# Editing a nanobody against bacterial purine nucleoside phosphorylase

The surface this nanobody covered on bacterial purine nucleoside phosphorylase was made mostly of loops, with short stretches of helix alongside. It mixed charged side chains with tyrosines and aliphatic residues. All structures and effects on binding described here were computed, not measured.

Target sequence: MSRPLSPAARAPRHRGARALFTGRDGGVSTGDHASLNLARHVGDDEAAVERNRALLAVEMGAPLVFVDQVHSADVHVLPSSGEVPVLTADALVTDRRDVALAIMVADCLPVLLSDPEAGVVAVAHAGRQGLLGGVLQNTVQAMQGRGARPERLEVSIGPSICGACYEVPESMREETAAQLPAARATTSWGTPALDLRAGAVAVLDAAGVPREAIAAEAPCTLEDERFFSYRRSSRTGRFAGVLRRE

Starting nanobody: EVQLQASGGGFVQPGGSLRLSCAASGYLSGYLTMGWFRQAPGKEREFVSAILLLRSGNTYYADSVKGRFTISRDNSKNTVYLQMNSLRAEDTATYYCAPSEGDDGGPDERLYDYWGQGTQVTVSS

In silico complex, binder last:
């Protein structure tokens, strides 16, 4: 119980920031949420969630900041100092050093973004709806409003459901691909799918982020049991991408 | 535009069974999940069960109904069913079905749309 929390997947280097992706292990939750569940509204014991969040805050060296995620394209730019209210949004942006931004997922894309020169960090939740709705574009735009530049961004796309596993109805694939061709995929068993990671890379590239600055290789949450996956389990927890400016 | 009709409710004695239906009369394009919720008088709406609208069709259940209720669907009829067995007095409620665009079709009712007319289930002690 006294061991430091180890990341389940490492983010590539975010210069001037601390970055990690959590997994299932290292918490106090039991049953379907075992063990490092971070989400309050998935049927877990609230005391266990608070304990798990406290463990992660110790690892990050700062209080965690979350949003009330609803698969929107909305971005919360933190106040420059003081207490941070919990807003309904799907991305967070700050230049503060005294908080760690957290974004929770179980299959959707957890995206970490930083501009080490401007000292701006962001996290975003990009599922199918948010990705098509522009959550990543809005996040980059909000970071630019704080002095970031797309050509300087360092981006990590963490553990998420991969294009070989993310089965969707055929009509959904065709409608999505009409807007975002890069997301068109087929599962490894031959059914219609979406590759949200490829879609996110295309969106970020179009926003001016160099492709070589986008790390999108990560475990598939459906296939890798070290991560919570809603597509794998009937009840499950959430893990997070976390980023703190140092 | 999607129109949902929940049906199959009624009066039943404890230990009995009912089968609810949720028929959609429009396109479910853009929706991944169909969910069942219930609301007893004076209580908040609560999650019962959900199914992914895929051939593999993962299913989800609230703890209070797990093992007693079974959700299923018939793609050819665009219909989702809730088979309710071993009914108890605490299962008395109005039952609603609704679709969700999200693929985490769990208990968060904020992610569901187009709440139709409910169907009353009454389990008399």
């Amino acid at each position: 119980m006294s061991r430091p929390l180890s990341p389940a997947a490492r983010a590539p280097r975010h210069r001037g920031a601390r970055a990690l992706f959590t997994g299932r292990d290292g918490g106090v939750s039991t049953g379907d949420h075992a063990s490092l569940n971070l989400a309050r509204h998935v049927g877990d014991d609230e005391a266990a969630v608070e304990r798990n969040r406290a463990l992660l805050a110790v690892e990050m060296g700062a209080p965690l900041v979350f949003v009330d995620q609803v698969h929107s394209a909305d971005v919360h730019v933190l106040p420059s100092s003081g207490e941070v209210p919990v807003l309904t949004a799907d991305a967070l942006v700050t230049d503060r050093r005294d908080v760690a931004l957290a974004i929770m997922v179980a299959d959707c894309l957890p995206v970490l973004l930083s501009d080490p020169e401007a000292g701006v960090v962001a996290v975003a939740h990009a599922g199918r709806q948010g990705l098509l709705g522009g959550v990543l574009q809005n996040t980059v735009q909000a970071m630019q409003g704080r002095g970031a530049r797309p050509e300087r961004l360092e981006v990590s796309i963490g553990p998420s459901i991969c294009g070989a596993c993310y089965e969707v109805p055929e009509s959904m694939r065709e409608e999505t691909a009409a807007q975002l061709p890069a997301a068109r995929a087929t599962t490894s068993w031959g059914t219609p799918a979406l590759d949200l990671r490829a879609g996110a890379v295309a969106v970020l590239d179009a926003a001016g982020v160099p492709r070589e600055a986008i790390a999108a290789e990560a475990p598939c949450t459906l296939e890798d049991e070290r991560f919570f996956s809603y597509r794998r389990s009937s009840r499950t927890g959430r893990f997070a991408g976390v980023l703190r400016r140092e | 535009e999607v129109q949902l009709q929940a049906s199959g409710g009624g009066f039943v004695q404890p230990g009995g069974s009912l089968r609810l239906s949720c028929a959609a009369s429009g396109y479910l394009s853009g929706y991944l999940t169909m969910g069942w919720f219930r609301q007893a008088p004076g209580k908040e709406r609560e999650f019962v069960s959900a199914i992914l609208l895929l051939r593999s069709g993962n299913t989800y259940y609230a703890d209070s109904v797990k093992g007693r209720f079974t959700i299923s669907r018939d793609n050819s009829k665009n219909t989702v069913y809730l088979q309710m067995n071993s009914l108890r007095a605490e299962d008395t409620a109005t039952y609603y079905c609704a679709p969700s665009e999200g693929d985490d079709g769990g208990p968060d009712e904020r992610l569901y749309d187009y709440w139709g007319q409910g169907t009353q289930v009454t389990v008399s002690s």

Numbering runs sequentially along each chain, without an antibody numbering scheme. Edits always refer to the nanobody. Each mutant was built on, and compared with, the working design, meaning the best sequence so far.

## 1. L52→E

In CDR2, L52 rested against the target's R231. Replacing it with glutamate was predicted to be strongly deleterious, and the mutant had no reliable bound pose.

An acid beside an arginine can look attractive, but R231 already had a salt bridge with the nanobody's D103. Leucine probably supplied nonpolar packing that a second carboxylate could not.

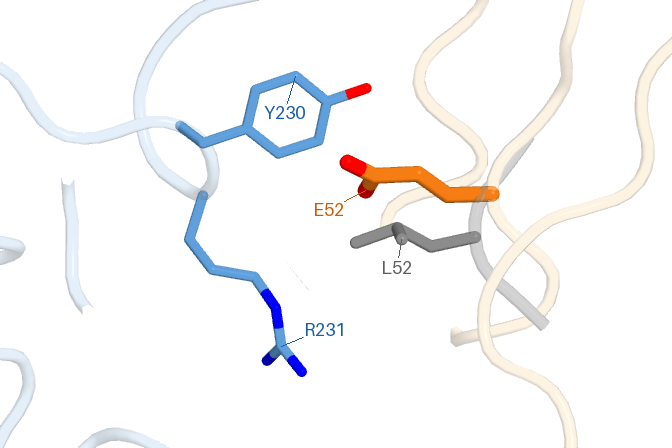
L52→E beside the target's Y230 and R231, with the old side chain in gray, the new one in orange and target residues in blue. Throughout, dashed lines are the polar contacts of just the one model drawn; the text goes by what most predictions agree on, which may be fewer bonds.

## 2. L54→N

L54, also in CDR2, lay along the target's E167, V168 and P169. Asparagine here was predicted to be highly deleterious.

No dependable complex emerged. Asparagine is close to leucine in size, so its polar amide was probably a poor partner for valine and proline.

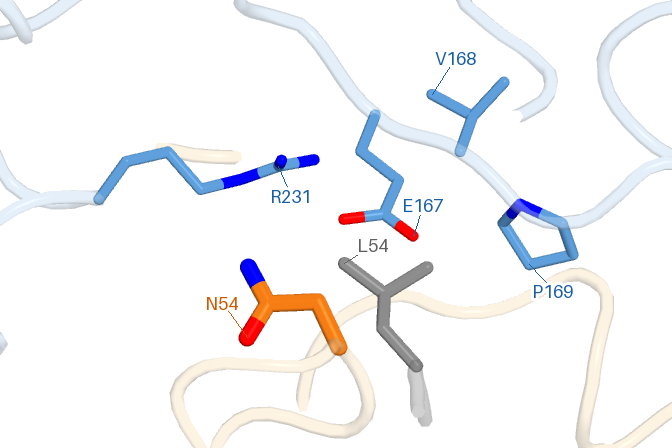
L54→N with the target's E167, V168, P169 and R231.

## 3. L32→F

The CDR1 residue L32 packed against the target's P169 and M172. The prediction for phenylalanine was severely deleterious.

Again the binding mode was uncertain. Since the edit kept the position hydrophobic, the likelier problem was the bulk of a rigid ring.

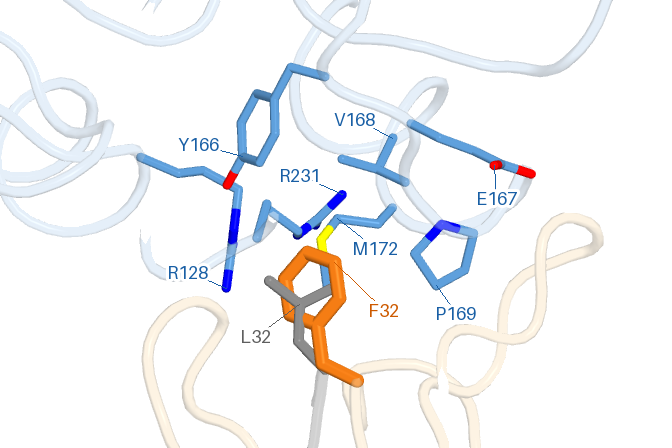
L32→F among target residues including P169 and M172.

## 4. N58→L + E101→R

N58 in CDR2 hydrogen-bonded to the backbone of the target's R231, while E101 in CDR3 packed against and hydrogen-bonded to the target's Q129. Together, the edits were predicted to be beneficial, and both entered the working design.

L58 only grazed R231. R101 kept the packing on Q129 and made a backbone hydrogen bond with the target's R128. The original hydrogen bonds thus seemed replaceable, but neither edit was tested alone, so neither can take the credit.

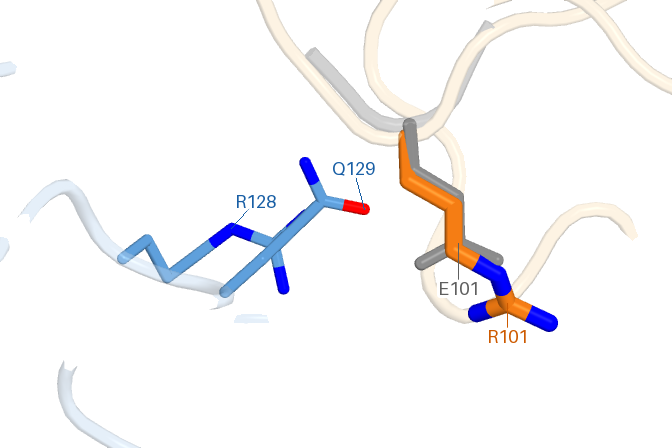
E101→R beside the target's R128 and Q129.

## 5. L32→V

This edit shortened the leucine that sat on the target's P169 and M172. It was predicted to be deleterious.

Valine still reached both residues but, with one carbon fewer, presumably filled the space less well.

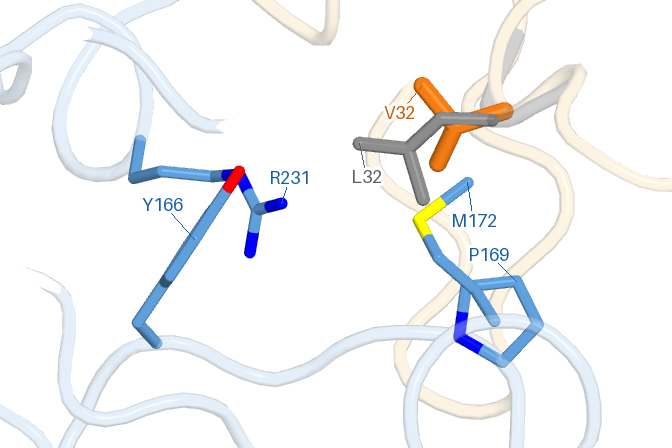
L32→V near the target's Y166, P169, M172 and R231.

## 6. G30→S

G30 in CDR1 used its backbone to hydrogen-bond with the target's R128. Serine was predicted to be neutral, and the working design kept glycine.

S30 brushed the target's R128, M172 and E175 without that bond. A small side chain apparently fitted here but added little.

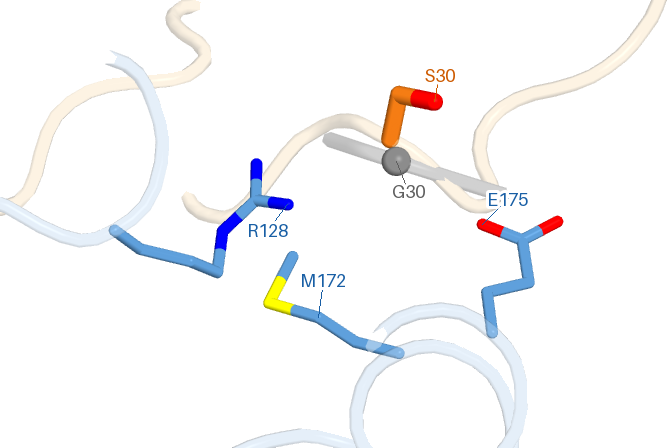
G30→S with the target's R128, M172 and E175.

## 7. L54→F

Phenylalanine replaced the leucine spanning the target's E167, V168 and P169. The predicted effect was strongly deleterious.

The ring still met E167 and P169 but no longer V168. A flat side chain may have followed this loop less closely than branched leucine.

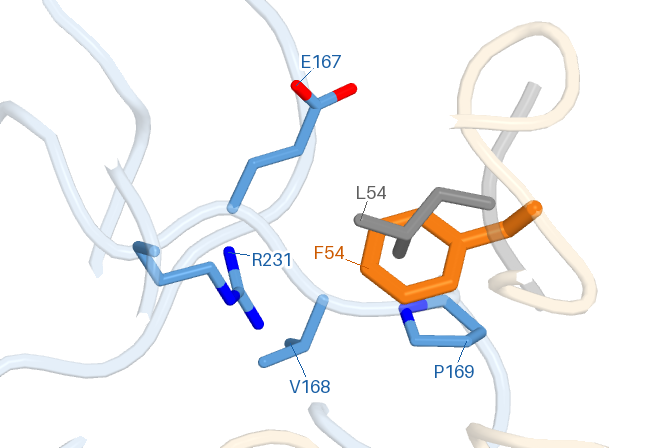
L54→F near the target's E167, V168, P169 and R231.

## 8. L52→F

The leucine against the target's R231 became phenylalanine, a change predicted to be deleterious.

F52 kept that packing, but the surrounding contacts shifted. The nanobody's T59 gained a backbone hydrogen bond to the target's S234, and its K66 approached the like-charged target R235. Meanwhile, the nanobody's S29, G30 and R101 lost contacts with the target's E175, R128 and Q129, respectively. The larger ring may have nudged the nanobody out of position.

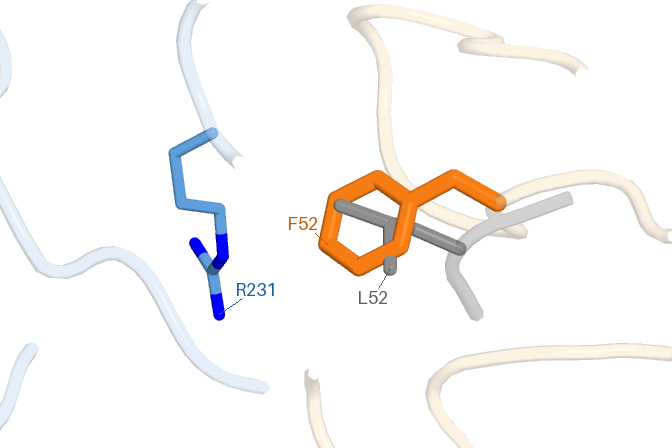
L52→F beside the target's R231.

## 9. G30→A + D103→S

G30 had its backbone bond to the target's R128. D103, in CDR3, packed against the target's Y166 and R231 and formed a salt bridge with the latter. This pair of edits was predicted to be highly deleterious.

The mutant lacked a credible pose. Because position 30 had tolerated serine, suspicion fell more on the loss of D103's contacts, though the edits were never separated.

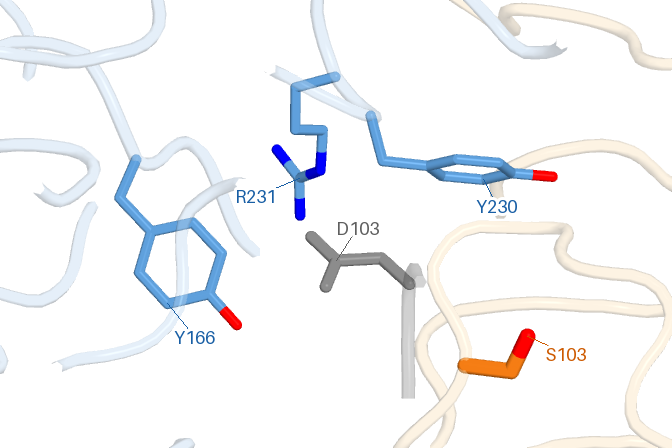
D103→S with the target's Y166, Y230 and R231.

## 10. G102→V

G102 in CDR3 made only slight contact with the target's Q129. Valine was predicted to be strongly beneficial and joined the working design.

V102 packed against the target's H71 and Q129, probably filling space that glycine had left empty. It may also have stiffened the loop. Elsewhere, the nanobody's L58 and T59 engaged the target's S234. The gain came even though the nanobody's G106 lost a backbone bond to the target's Y230 and its K66 drew near the target's R235.

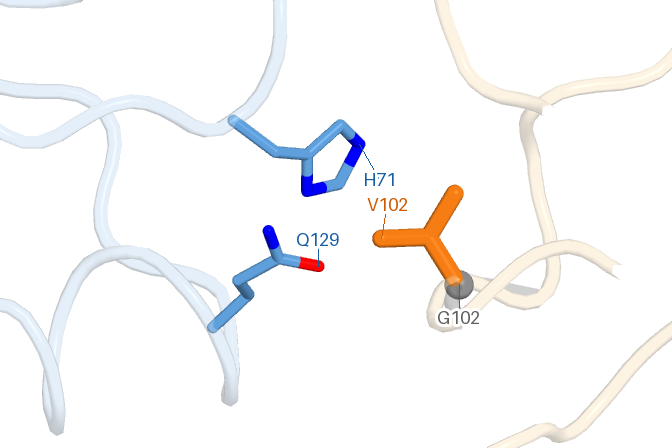
G102→V beside the target's H71 and Q129.

## 11. Y31→L

Y31 in CDR1 just skimmed the target's M172. The prediction for leucine was deleterious.

L31 made only glancing contact with the target's P169 and M172. The nanobody's R101 stopped packing on the target's Q129, and its K66 moved away from the target's R235. The contacts at position 31 explained little, and tyrosine may instead have supported the nanobody's own loops.

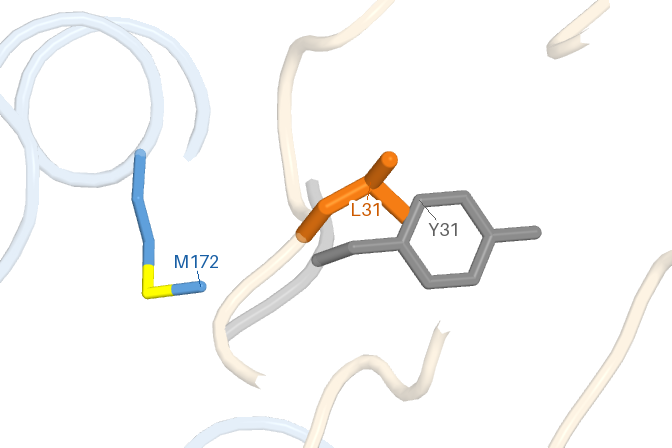
Y31→L next to the target's M172.

## 12. L54→Y

Tyrosine took the place of the leucine on the target's E167, V168 and P169. This mutant was predicted to be deleterious.

Y54 left that stretch and packed on the target's R231 instead. The nanobody also lost L58's packing on the target's S234 and D103's backbone bond to the target's Y230. Once more, a ring seemed a poorer fit than leucine.

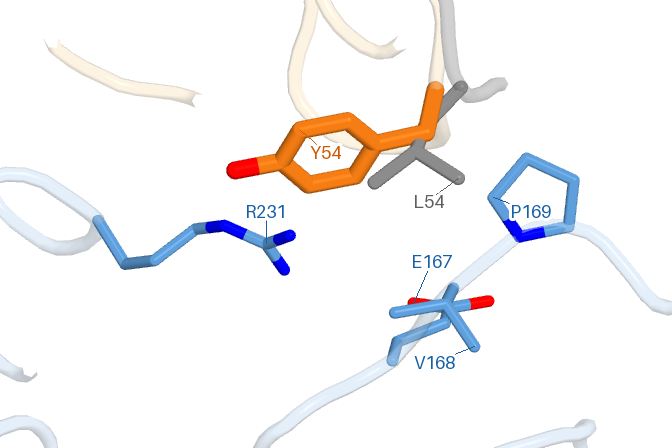
L54→Y with the target's E167, V168, P169 and R231.

## 13. L32→I

The leucine on the target's P169 and M172 was exchanged for its isomer. Isoleucine was predicted to be beneficial and was carried into the working design.

I32 kept those contacts and also reached the target's V168. The nanobody's D103 gained a hydrogen bond to the target's Y166 while losing its backbone bond to Y230. With valine apparently too small and phenylalanine too large, the same volume branched differently seemed to fit best.

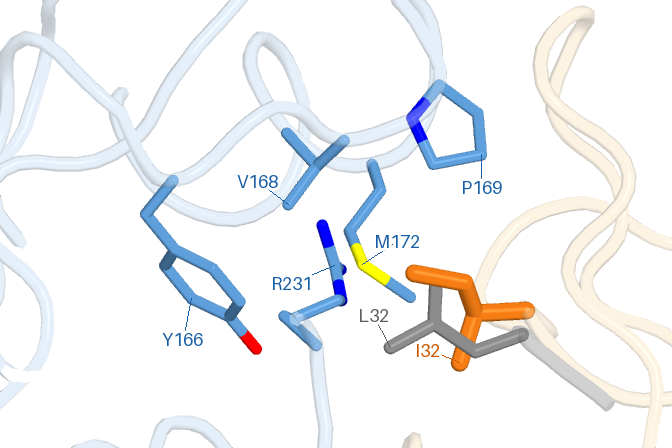
L32→I among the target's Y166, V168, P169, M172 and R231.

## 14. S29→R + R110→G

By now S29 in CDR1 only brushed the target's S171 and E175, while R110 in CDR3 formed a salt bridge with the target's D68. The combination was predicted to be deleterious.

R29 stayed marginal, forming no salt bridge with E175, and G110 had no lasting target contact. The nanobody's D103 also lost its bond to the target's Y166. Losing the D68 pairing was a plausible cause, but it was not isolated.

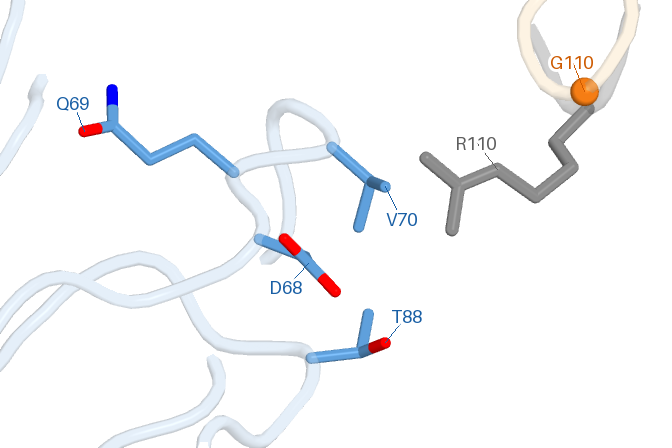
R110→G near the target's D68, Q69, V70 and T88.

## 15. L54→F + D104→W

L54 covered the target's E167, V168 and P169, and D104 in CDR3 hydrogen-bonded to the target's H71 and packed on Y230. Making both aromatic was predicted to be deleterious.

F54 retained leucine's contacts and added the target's R231, while W104 kept Y230 but lost the H71 bond. The nanobody's S29 regained a bond to the target's E175, and its T59 lost one to S234. Either edit could have been responsible. The drop was milder than for L54→F alone, but the working design had since changed, so this did not show a rescue by tryptophan.

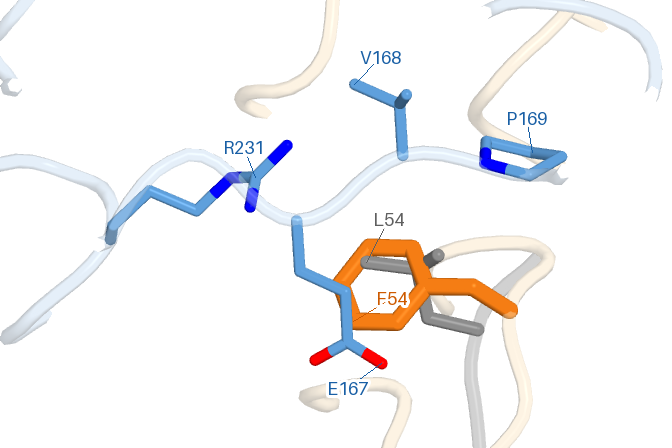
L54→F in this mutant, with the target's E167, V168, P169 and R231.

## 16. D103→Q

D103 hydrogen-bonded to the target's Y166, packed on Y166 and Y230, and paired with R231. Glutamine was predicted to be neutral, so aspartate stayed.

Q103 hydrogen-bonded to the target's D107 and R231, made a backbone bond with Y230 and still packed against it. These bonds apparently compensated for the salt bridge, suggesting that the negative charge was not essential.

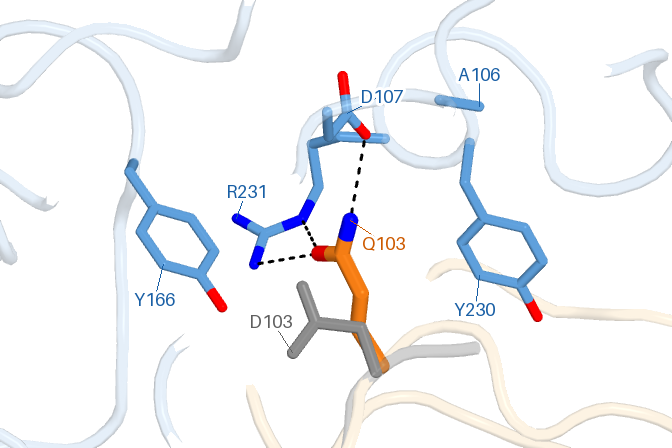
D103→Q with the target's A106, D107, Y166, Y230 and R231.

## The best design

The best design carried L32→I + N58→L + E101→R + G102→V. Its modelled interface was confident, and it was predicted to be a large improvement on the start.

Final nanobody: EVQLQASGGGFVQPGGSLRLSCAASGYLSGYITMGWFRQAPGKEREFVSAILLLRSGLTYYADSVKGRFTISRDNSKNTVYLQMNSLRAEDTATYYCAPSRVDDGGPDERLYDYWGQGTQVTVSS

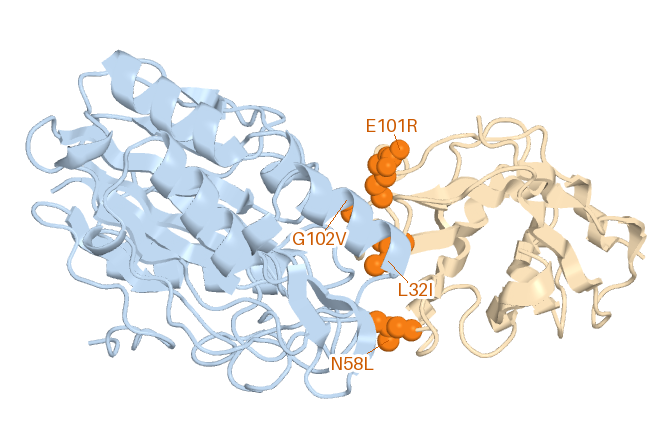
The final complex, with the target in pale blue, the nanobody in pale orange and side chains that differ from the start as orange spheres.

## What this target wants

The predictions favored medium-sized aliphatic side chains on the target's E167–M172 stretch and beside its R231: isoleucine at nanobody position 32 and leucine at 54 and 52. They also favored valine at 102, against the target's H71 and Q129. L58 and R101 were supported only as a pair, and R101 ended up near the like-charged target R128.

Around that packing, nanobody position 103 suited a polar side chain able to bond with the target's R231, either aspartate or glutamine. The best design also kept D104 on the target's H71 and R110 on its D68, both altered only in paired edits. Its Y60 and D63 on the target's R235, and L111 on V70, went untested.

The predictions argued against aromatic rings at 32, 52 or 54, glutamate at 52, asparagine at 54, shrinking 32 to valine, and replacing Y31 with leucine. At the packing positions, they favored a close match of shape over extra bulk.